# Designing a nanobody against a Mesorhizobium DUF309 protein

The target is a DUF309 domain-containing protein from an unclassified Mesorhizobium.

Target sequence: MTVAVGEALGSDVFLWGIDLFNHGYYWEAHEAWEPLWQAAKQSAQHRLFFKGLILLAAAGVKIREGKRVAAARHATRAAGLFRQVVRVPGGLFEKALGMTPAALAEHAQAIVAYPVVLREPKPAQPEPVFDFILAPVSESV

Starting nanobody, numbered sequentially along the chain: QVQLVESGGGLVQAGGSLRLSCAASGFTFSFRMMAWYRQAPGKEREWVAAINRSGSLTKYADSVKGRFTISRDNAKNTVYLQMNSLKPEDTAVYYCYVLIKRQYWGQGTQVTVSA

Computed backbone of the complex, before any changes:
């Protein structure tokens, strides 16, 4: 069954993924967004968007593991997908991120060129590795 | 202006229970994931539990799973940590935490678990 365009991006599951990503829980964010990606069969734009987020989370996992080449591959692919996300009525994807998908693509590409942090793995301590925050518009202040 | 004020810590014998509270102000509480961290003497601060904005989804560190319960009351702008079956290894300062555009921490509340 199809999910209406705006409902997934306001769901507890989507927003949980946003919070997890911002806090450095990259594997968990990946897991939260995966079902949304699978359920978005009827919308190529939503599938690009969710897959981009999943790959960006995967890049975060690889950065935490000290695997720079794999992180760069995931981040580059994520950037490519975000650049394919076109404007839809209402600025839906921009509102879900607090920035345009194109801007997020630039952040992803910058990670490849200038990694923010190189850290030894700390399995029990999630730490953010990106210098940006995803901030859905409804969360300002 | 963001404020997080923890309370409810204290001294308790192993096997006992404590309930921590964190009163939050200066931001829209119901829009934010909340978390508890702890820091034992000589150790790095470590994550303990997190709860989504509605309270419907939670995640726990393996060391506390099944013993600790995070909850929230969005009408009172308060997040809780119910700690049961306490062990000496749970001795730490416990911190309430929120991430908005940057990290905000409470002052911490001491929990000491004696053998």
């Amino acid at each position: 069954m199809t999910v209406a365009v705006g409902e997934a991006l306001g769901s507890d599951v989507f927003l949980w993924g946003i919070d997890l990503f911002n806090h450095g829980y990259y594997w968990e964010a990946h897991e939260a967004w995966e079902p949304l990606w699978q359920a978005a069969k009827q919308s190529a734009q939503h599938r690009l968007f969710f897959k981009g987020l999943i790959l960006l989370a995967a890049a975060g996992v690889k950065i935490r593991e000290g695997k720079r080449v794999a992180a760069a591959r995931h981040a580059t692919r994520a950037a490519g997908l975000f650049r394919q996300v076109v404007r839809v009525p209402g600025g839906l994807f921009e509102k879900a991120l607090g920035m345009t998908p194109a801007a997020l693509a630039e952040h992803a590409q910058a990670i490849v060129a200038y990694p923010v942090v190189l850290r030894e793995p700390k399995p029990a301590q999630p730490e953010p590795v990106f210098d940006f925050i995803l901030a859905p518009v409804s969360e300002s202040v | 202006q963001v404020q997080l004020v923890e309370s409810g810590g204290g001294l308790v014998q192993a096997g006992g229970s404590l309930r921590l509270s964190c009163a939050a102000s200066g931001f829209t509480f119901s829009f934010r994931m909340m978390a508890w961290y702890r820091q034992a003497p000589g150790k790095e601060r470590e994550w303990v539990a997190a709860i989504n904005r509605s309270g419907s989804l939670t995640k726990y560190a393996d060391s506390v799973k099944g013993r600790f319960t995070i909850s929230r009351d969005n009408a009172k702008n308060t997040v809780y940590l119910q700690m049961n079956s306490l062990k000496p290894e749970d001795t730490a300062v416990y911190y309430c935490y929120v991430l908005i555009k940057r990290q905000y921490w409470g002052q911490g509340t001491q929990v000491t678990v004696s053998a």

All structures and binding outcomes here are computed, and none has been measured.

## CDR2 and the helix carrying target W16

What does N52D do in CDR2, where the binder's asparagine rests against target W16? The change is computed to be unfavorable, so the starting design remains the reference, the best so far. The aspartate sits near target D12, and binder S54 and S56 lose their hydrogen bonds to that residue, probably because the like charges repel.

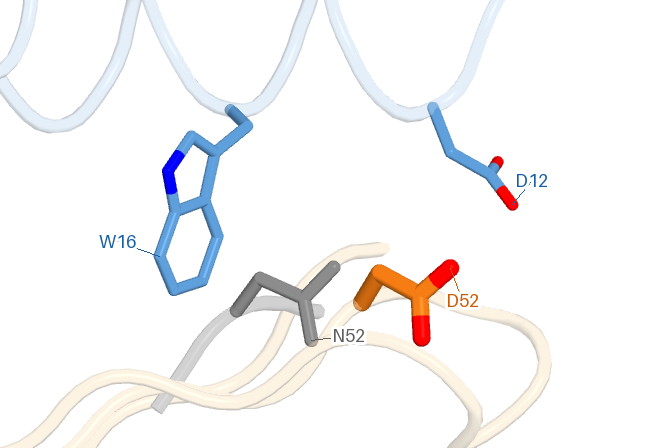
N52D beside target D12 and W16, with the old side chain gray, the new one orange and target residues blue. The close-ups each come from a single predicted structure, whose polar contacts are dashed; the text counts only contacts that most of the models share.

How does N52S fare at the same spot against target W16? It ranks better and becomes the reference. Serine keeps that contact, and binder M33 now reaches target Y25. A smaller, neutral side chain may let the surfaces settle closer.

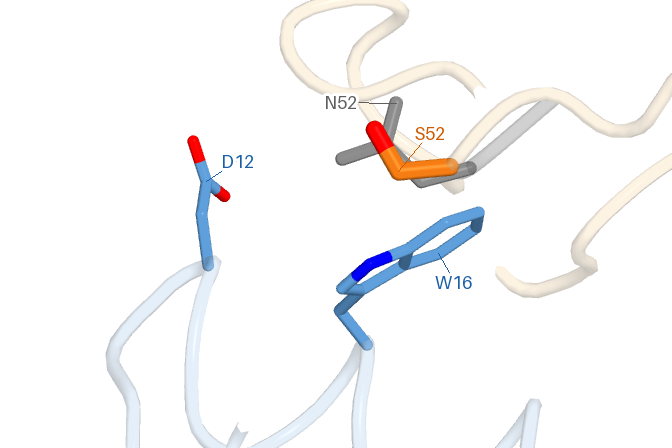
N52S with target D12 and W16.

What follows from L57F, at a CDR2 leucine that also leans on target W16? The modelled interface improves, and the change is kept. Phenylalanine spreads across target D12, V13 and W16, while binder W47 gains a backbone hydrogen bond to target Q125. The flat ring likely covers more of the helix than leucine can.

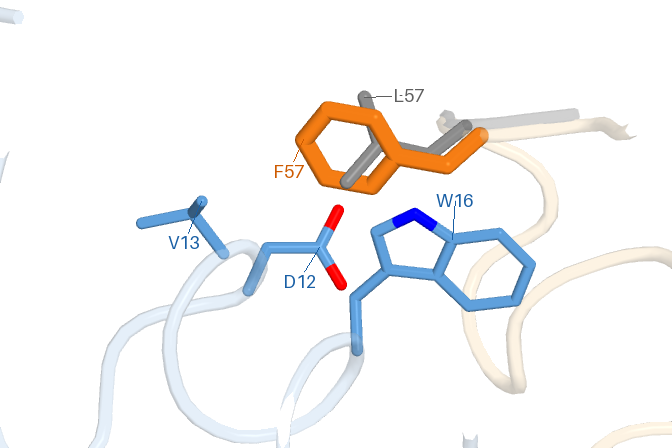
L57F with target D12, V13 and W16.

Does F57W suit the patch that phenylalanine covers, target D12, V13 and W16? It ranks far worse. Tryptophan retains V13 and W16 but leaves D12, suggesting that the larger ring cannot lie the same way.

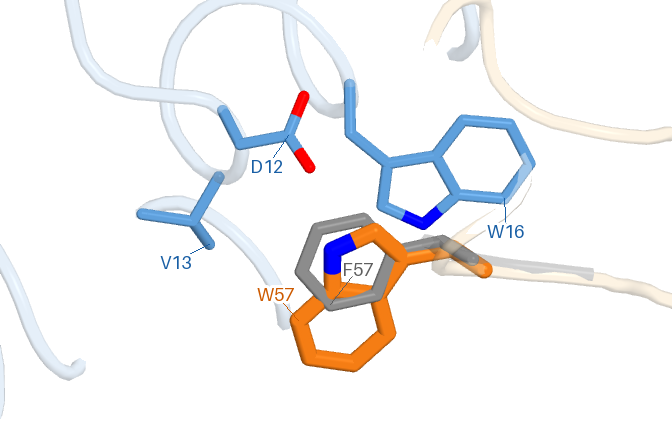
F57W with target D12, V13 and W16.

## Across the three CDRs

What happens with R32Y/Y97T, when the CDR1 arginine forms a salt bridge with target E139 and the CDR3 tyrosine lies against target H23? The pair is predicted to be harmful. Neither replacement holds a steady contact with the target. Losing the charge pair, the ring contact or both could be responsible.

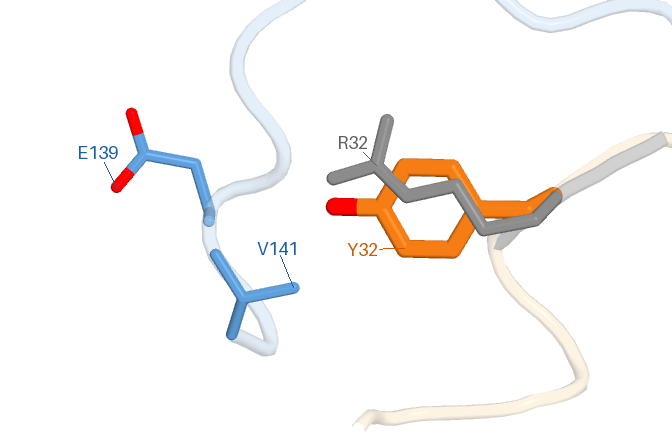
R32Y with target E139 and V141.

How does S52F compare with the reference serine against target W16? The modelled interface deteriorates. The ring touches target D12, L15 and W16, but binder S54 and S56 let go of D12, and binder M33 loses target Y25. Its bulk appears to displace useful neighbors.

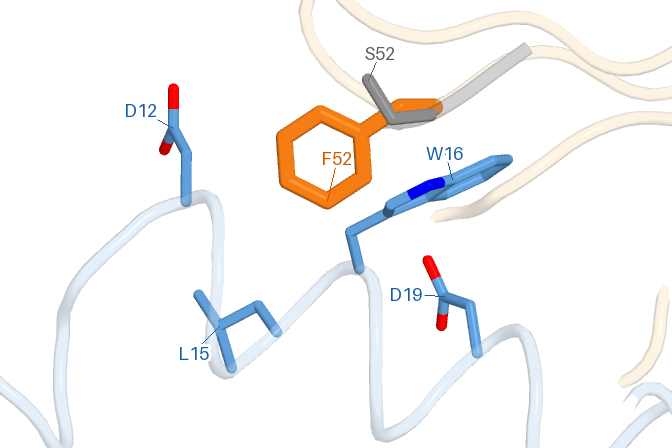
S52F with target D12, L15, W16 and D19.

What does S54N do to a CDR2 serine that hydrogen-bonds to target D12? It is predicted to be harmless but no gain, so serine stays. Asparagine takes over the bond, while binder S56 loses its own to D12. Either polar side chain seems adequate at 54.

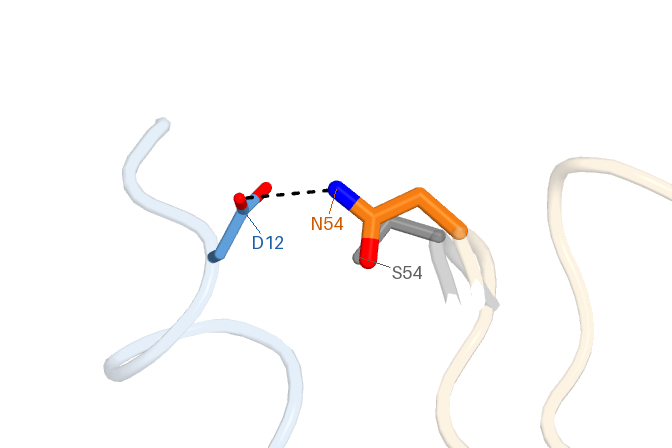
S54N with target D12.

What is the effect of L99Y in CDR3, where leucine sits against target H23? It is computed to be strongly unfavorable. Tyrosine touches target N22, H23 and P128 and makes a backbone hydrogen bond with H23, and binder K101 meets target I133. However, binder W47 loses its bond to target Q125, and binder K59 its salt bridge to target E28. Accommodating the ring may shift the whole nanobody.

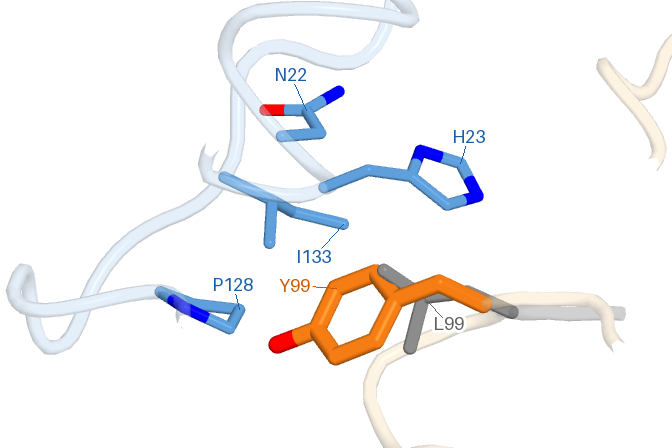
L99Y with target N22, H23, P128 and I133.

## CDR2 and the target's D12 and E28

How does S56R/K59R fare, replacing a serine bonded to target D12 and a lysine that touches target Y25 and pairs with target E28? The result ranks about level, and neither change is kept. Binder R56 rests against D12 without the hydrogen bond, while R59 keeps the salt bridge and trades Y25 for target W16. Preserving that charge pair may help, though the changes are not separated.

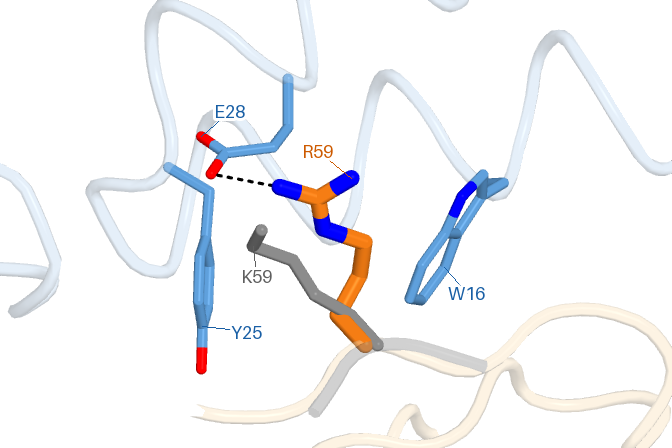
K59R with target W16, Y25 and E28.

What comes of S52P, again at the serine against target W16? It ranks far worse. The prediction gives no reliable bound arrangement, so there are no contacts to interpret. Proline restricts the backbone and lacks an amide hydrogen, which could distort CDR2.

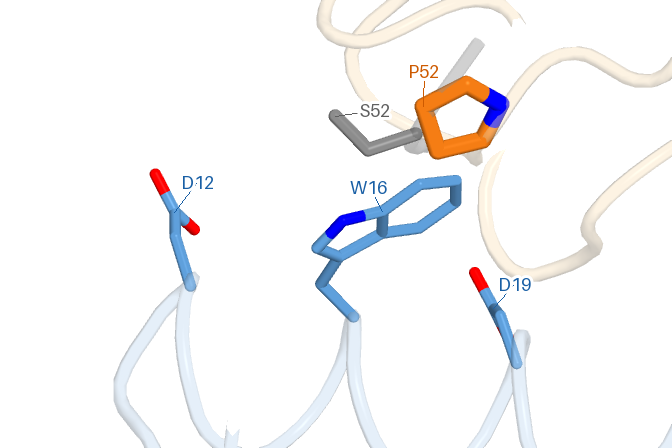
S52P with target D12, W16 and D19.

What does S54G mean for the serine bonded to target D12? The change is predicted to be harmful. Glycine makes no lasting contact, binder S56 also releases D12, and binder M33 loses target Y25. Since asparagine is tolerated, a side chain able to bond with D12 probably matters here, though added flexibility may contribute.

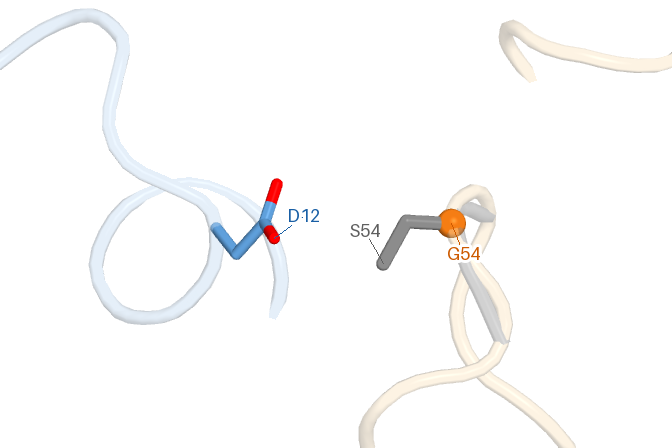
S54G with target D12.

## The flanks of the interface

How does F57L/L99I perform, altering the ring on target D12, V13 and W16 and the leucine on target H23? The modelled interface deteriorates sharply. Binder L57 retains only W16, I99 still touches H23, and binder T28 gains a hydrogen bond to the backbone of target V141. Undoing the earlier gain at 57 likely costs something, but isoleucine's share is unknown.

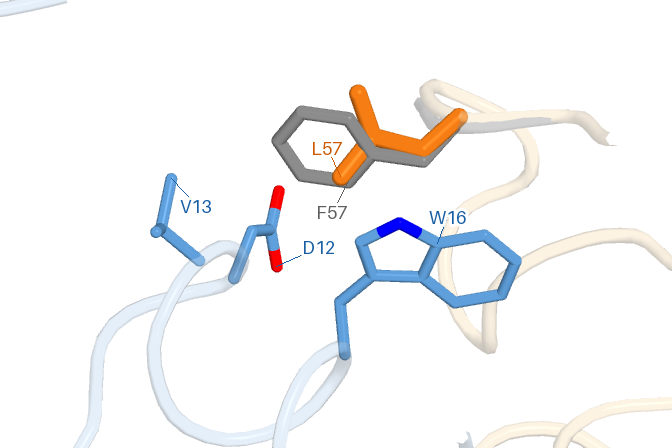
F57L with target D12, V13 and W16.

What does K59H do where lysine lies against target Y25 and forms a salt bridge with target E28? It is computed to be about neutral, and lysine stays. Histidine touches target W16, Y25 and E28 and hydrogen-bonds to E28. That bond apparently can stand in for the salt bridge.

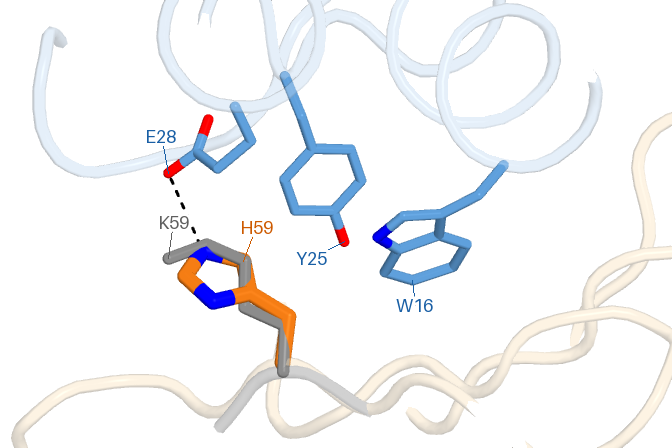
K59H with target W16, Y25 and E28.

And what of K59F, at the same lysine beside target Y25 and E28? This round ranks worse. Phenylalanine meets target W16 and Y25 but abandons E28, and binder W47 loses its bond to target Q125. Taken with arginine and histidine, this suggests that position 59 needs a polar partner for E28.

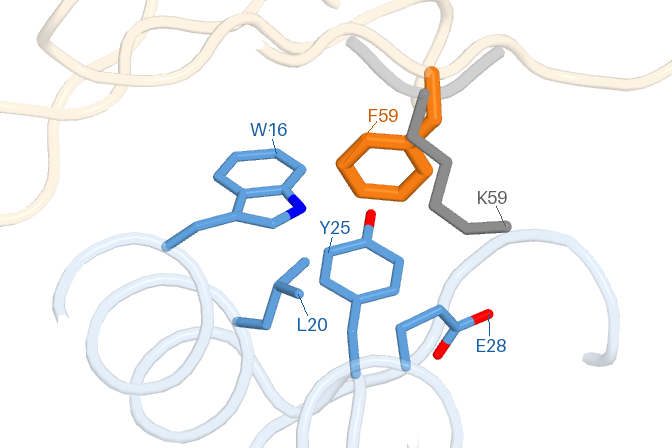
K59F with target W16, L20, Y25 and E28.

What results from T28G/L99Y, where the CDR1 threonine only grazes target V141 and the leucine rests on target H23? The pair is computed to be strongly unfavorable. Glycine brushes target S140 and V141, tyrosine touches target H23 and I133, and binder R32 bonds to the backbone of S140. Binder W47 again loses its bond to target Q125. L99Y alone also ranks far worse, making it the likelier cause.

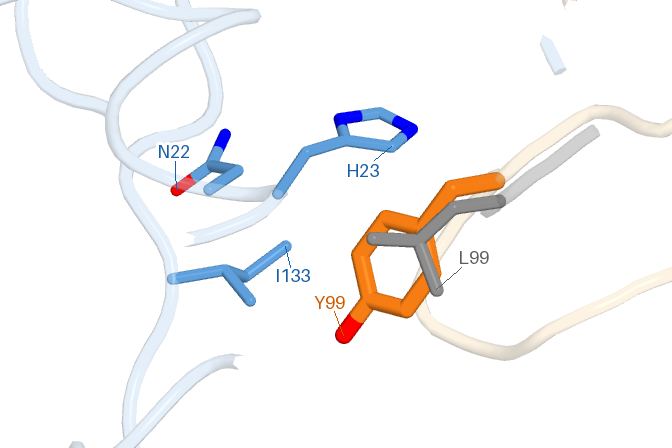
L99Y with target N22, H23 and I133.

How does F31K/Q103G fare, given that the CDR1 phenylalanine lies on target S138 and E139 and the CDR3 glutamine has no steady target contact? The pair is predicted to be helpful and joins the reference. Lysine touches only S138, and glycine stays clear of the target. The contacts do not explain the gain, and neither change can be credited alone.

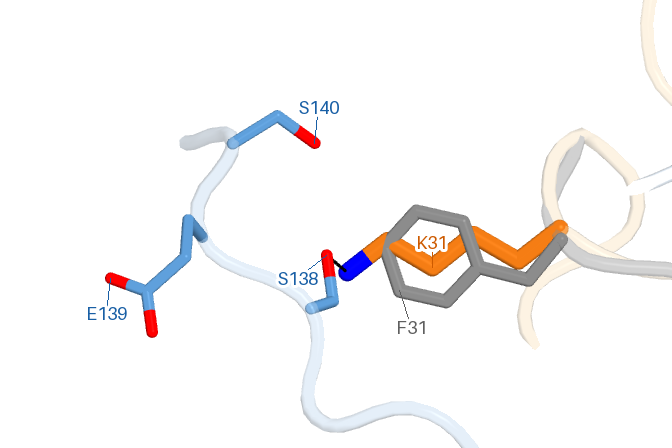
F31K with target S138, E139 and S140.

What about A50W, at a CDR2 alanine in only faint contact with target W16 and Y25? It ranks far worse and is not kept. Tryptophan presses against target H23 and Y25 and hydrogen-bonds to Y25. Meanwhile, binder M33 loses its contact with Y25, and binder W47 loses both its bond to Y25 and its contact with target P126. The large ring probably crowds out these neighbors.

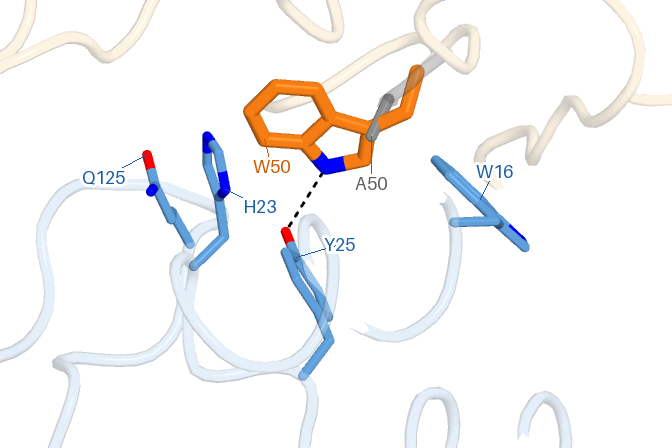
A50W with target W16, H23, Y25 and Q125.

## What the target wants from a binder

The best design carries F31K/N52S/L57F/Q103G. It ranks far better than the start, and its interface is predicted with confidence.

Final sequence: QVQLVESGGGLVQAGGSLRLSCAASGFTFSKRMMAWYRQAPGKEREWVAAISRSGSFTKYADSVKGRFTISRDNAKNTVYLQMNSLKPEDTAVYYCYVLIKRGYWGQGTQVTVSA

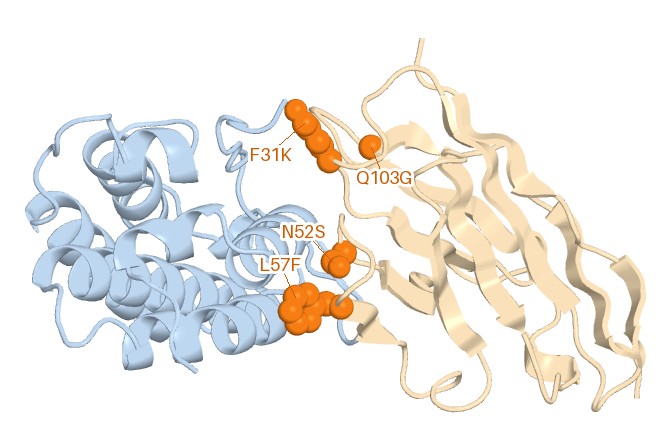
The final complex, with the target pale blue, the binder pale orange and side chains that differ from the start as orange spheres.

The predictions favor a closely fitted CDR2 around target W16: a small, neutral serine at binder position 52 and phenylalanine at 57. They also favor polar partners for the target's acidic residues, with serine or asparagine at 54 for D12 and lysine or histidine at 59 for E28. Arginine at 59 appears tolerated, but is tested only alongside S56R. Binder S56 also bonds to D12, although that bond seems dispensable.

In the final model, binder R53 pairs with target D19, M33 spans target W16, D19, H23 and Y25, and framework W47 holds target Y25, Q125 and P126. R53, M33 and W47 are never varied, so their preferences remain untested. In CDR3, binder Y97 and L99 cover target H23, and leucine is favored over tyrosine at 99. K31 and G103 are supported only as a pair.

The predictions argue against aspartate, phenylalanine or proline at 52, glycine at 54, phenylalanine at 59 and tryptophan at 50 or 57. On this surface, a bulky side chain that adds contacts often ranks worse when its neighbors lose theirs.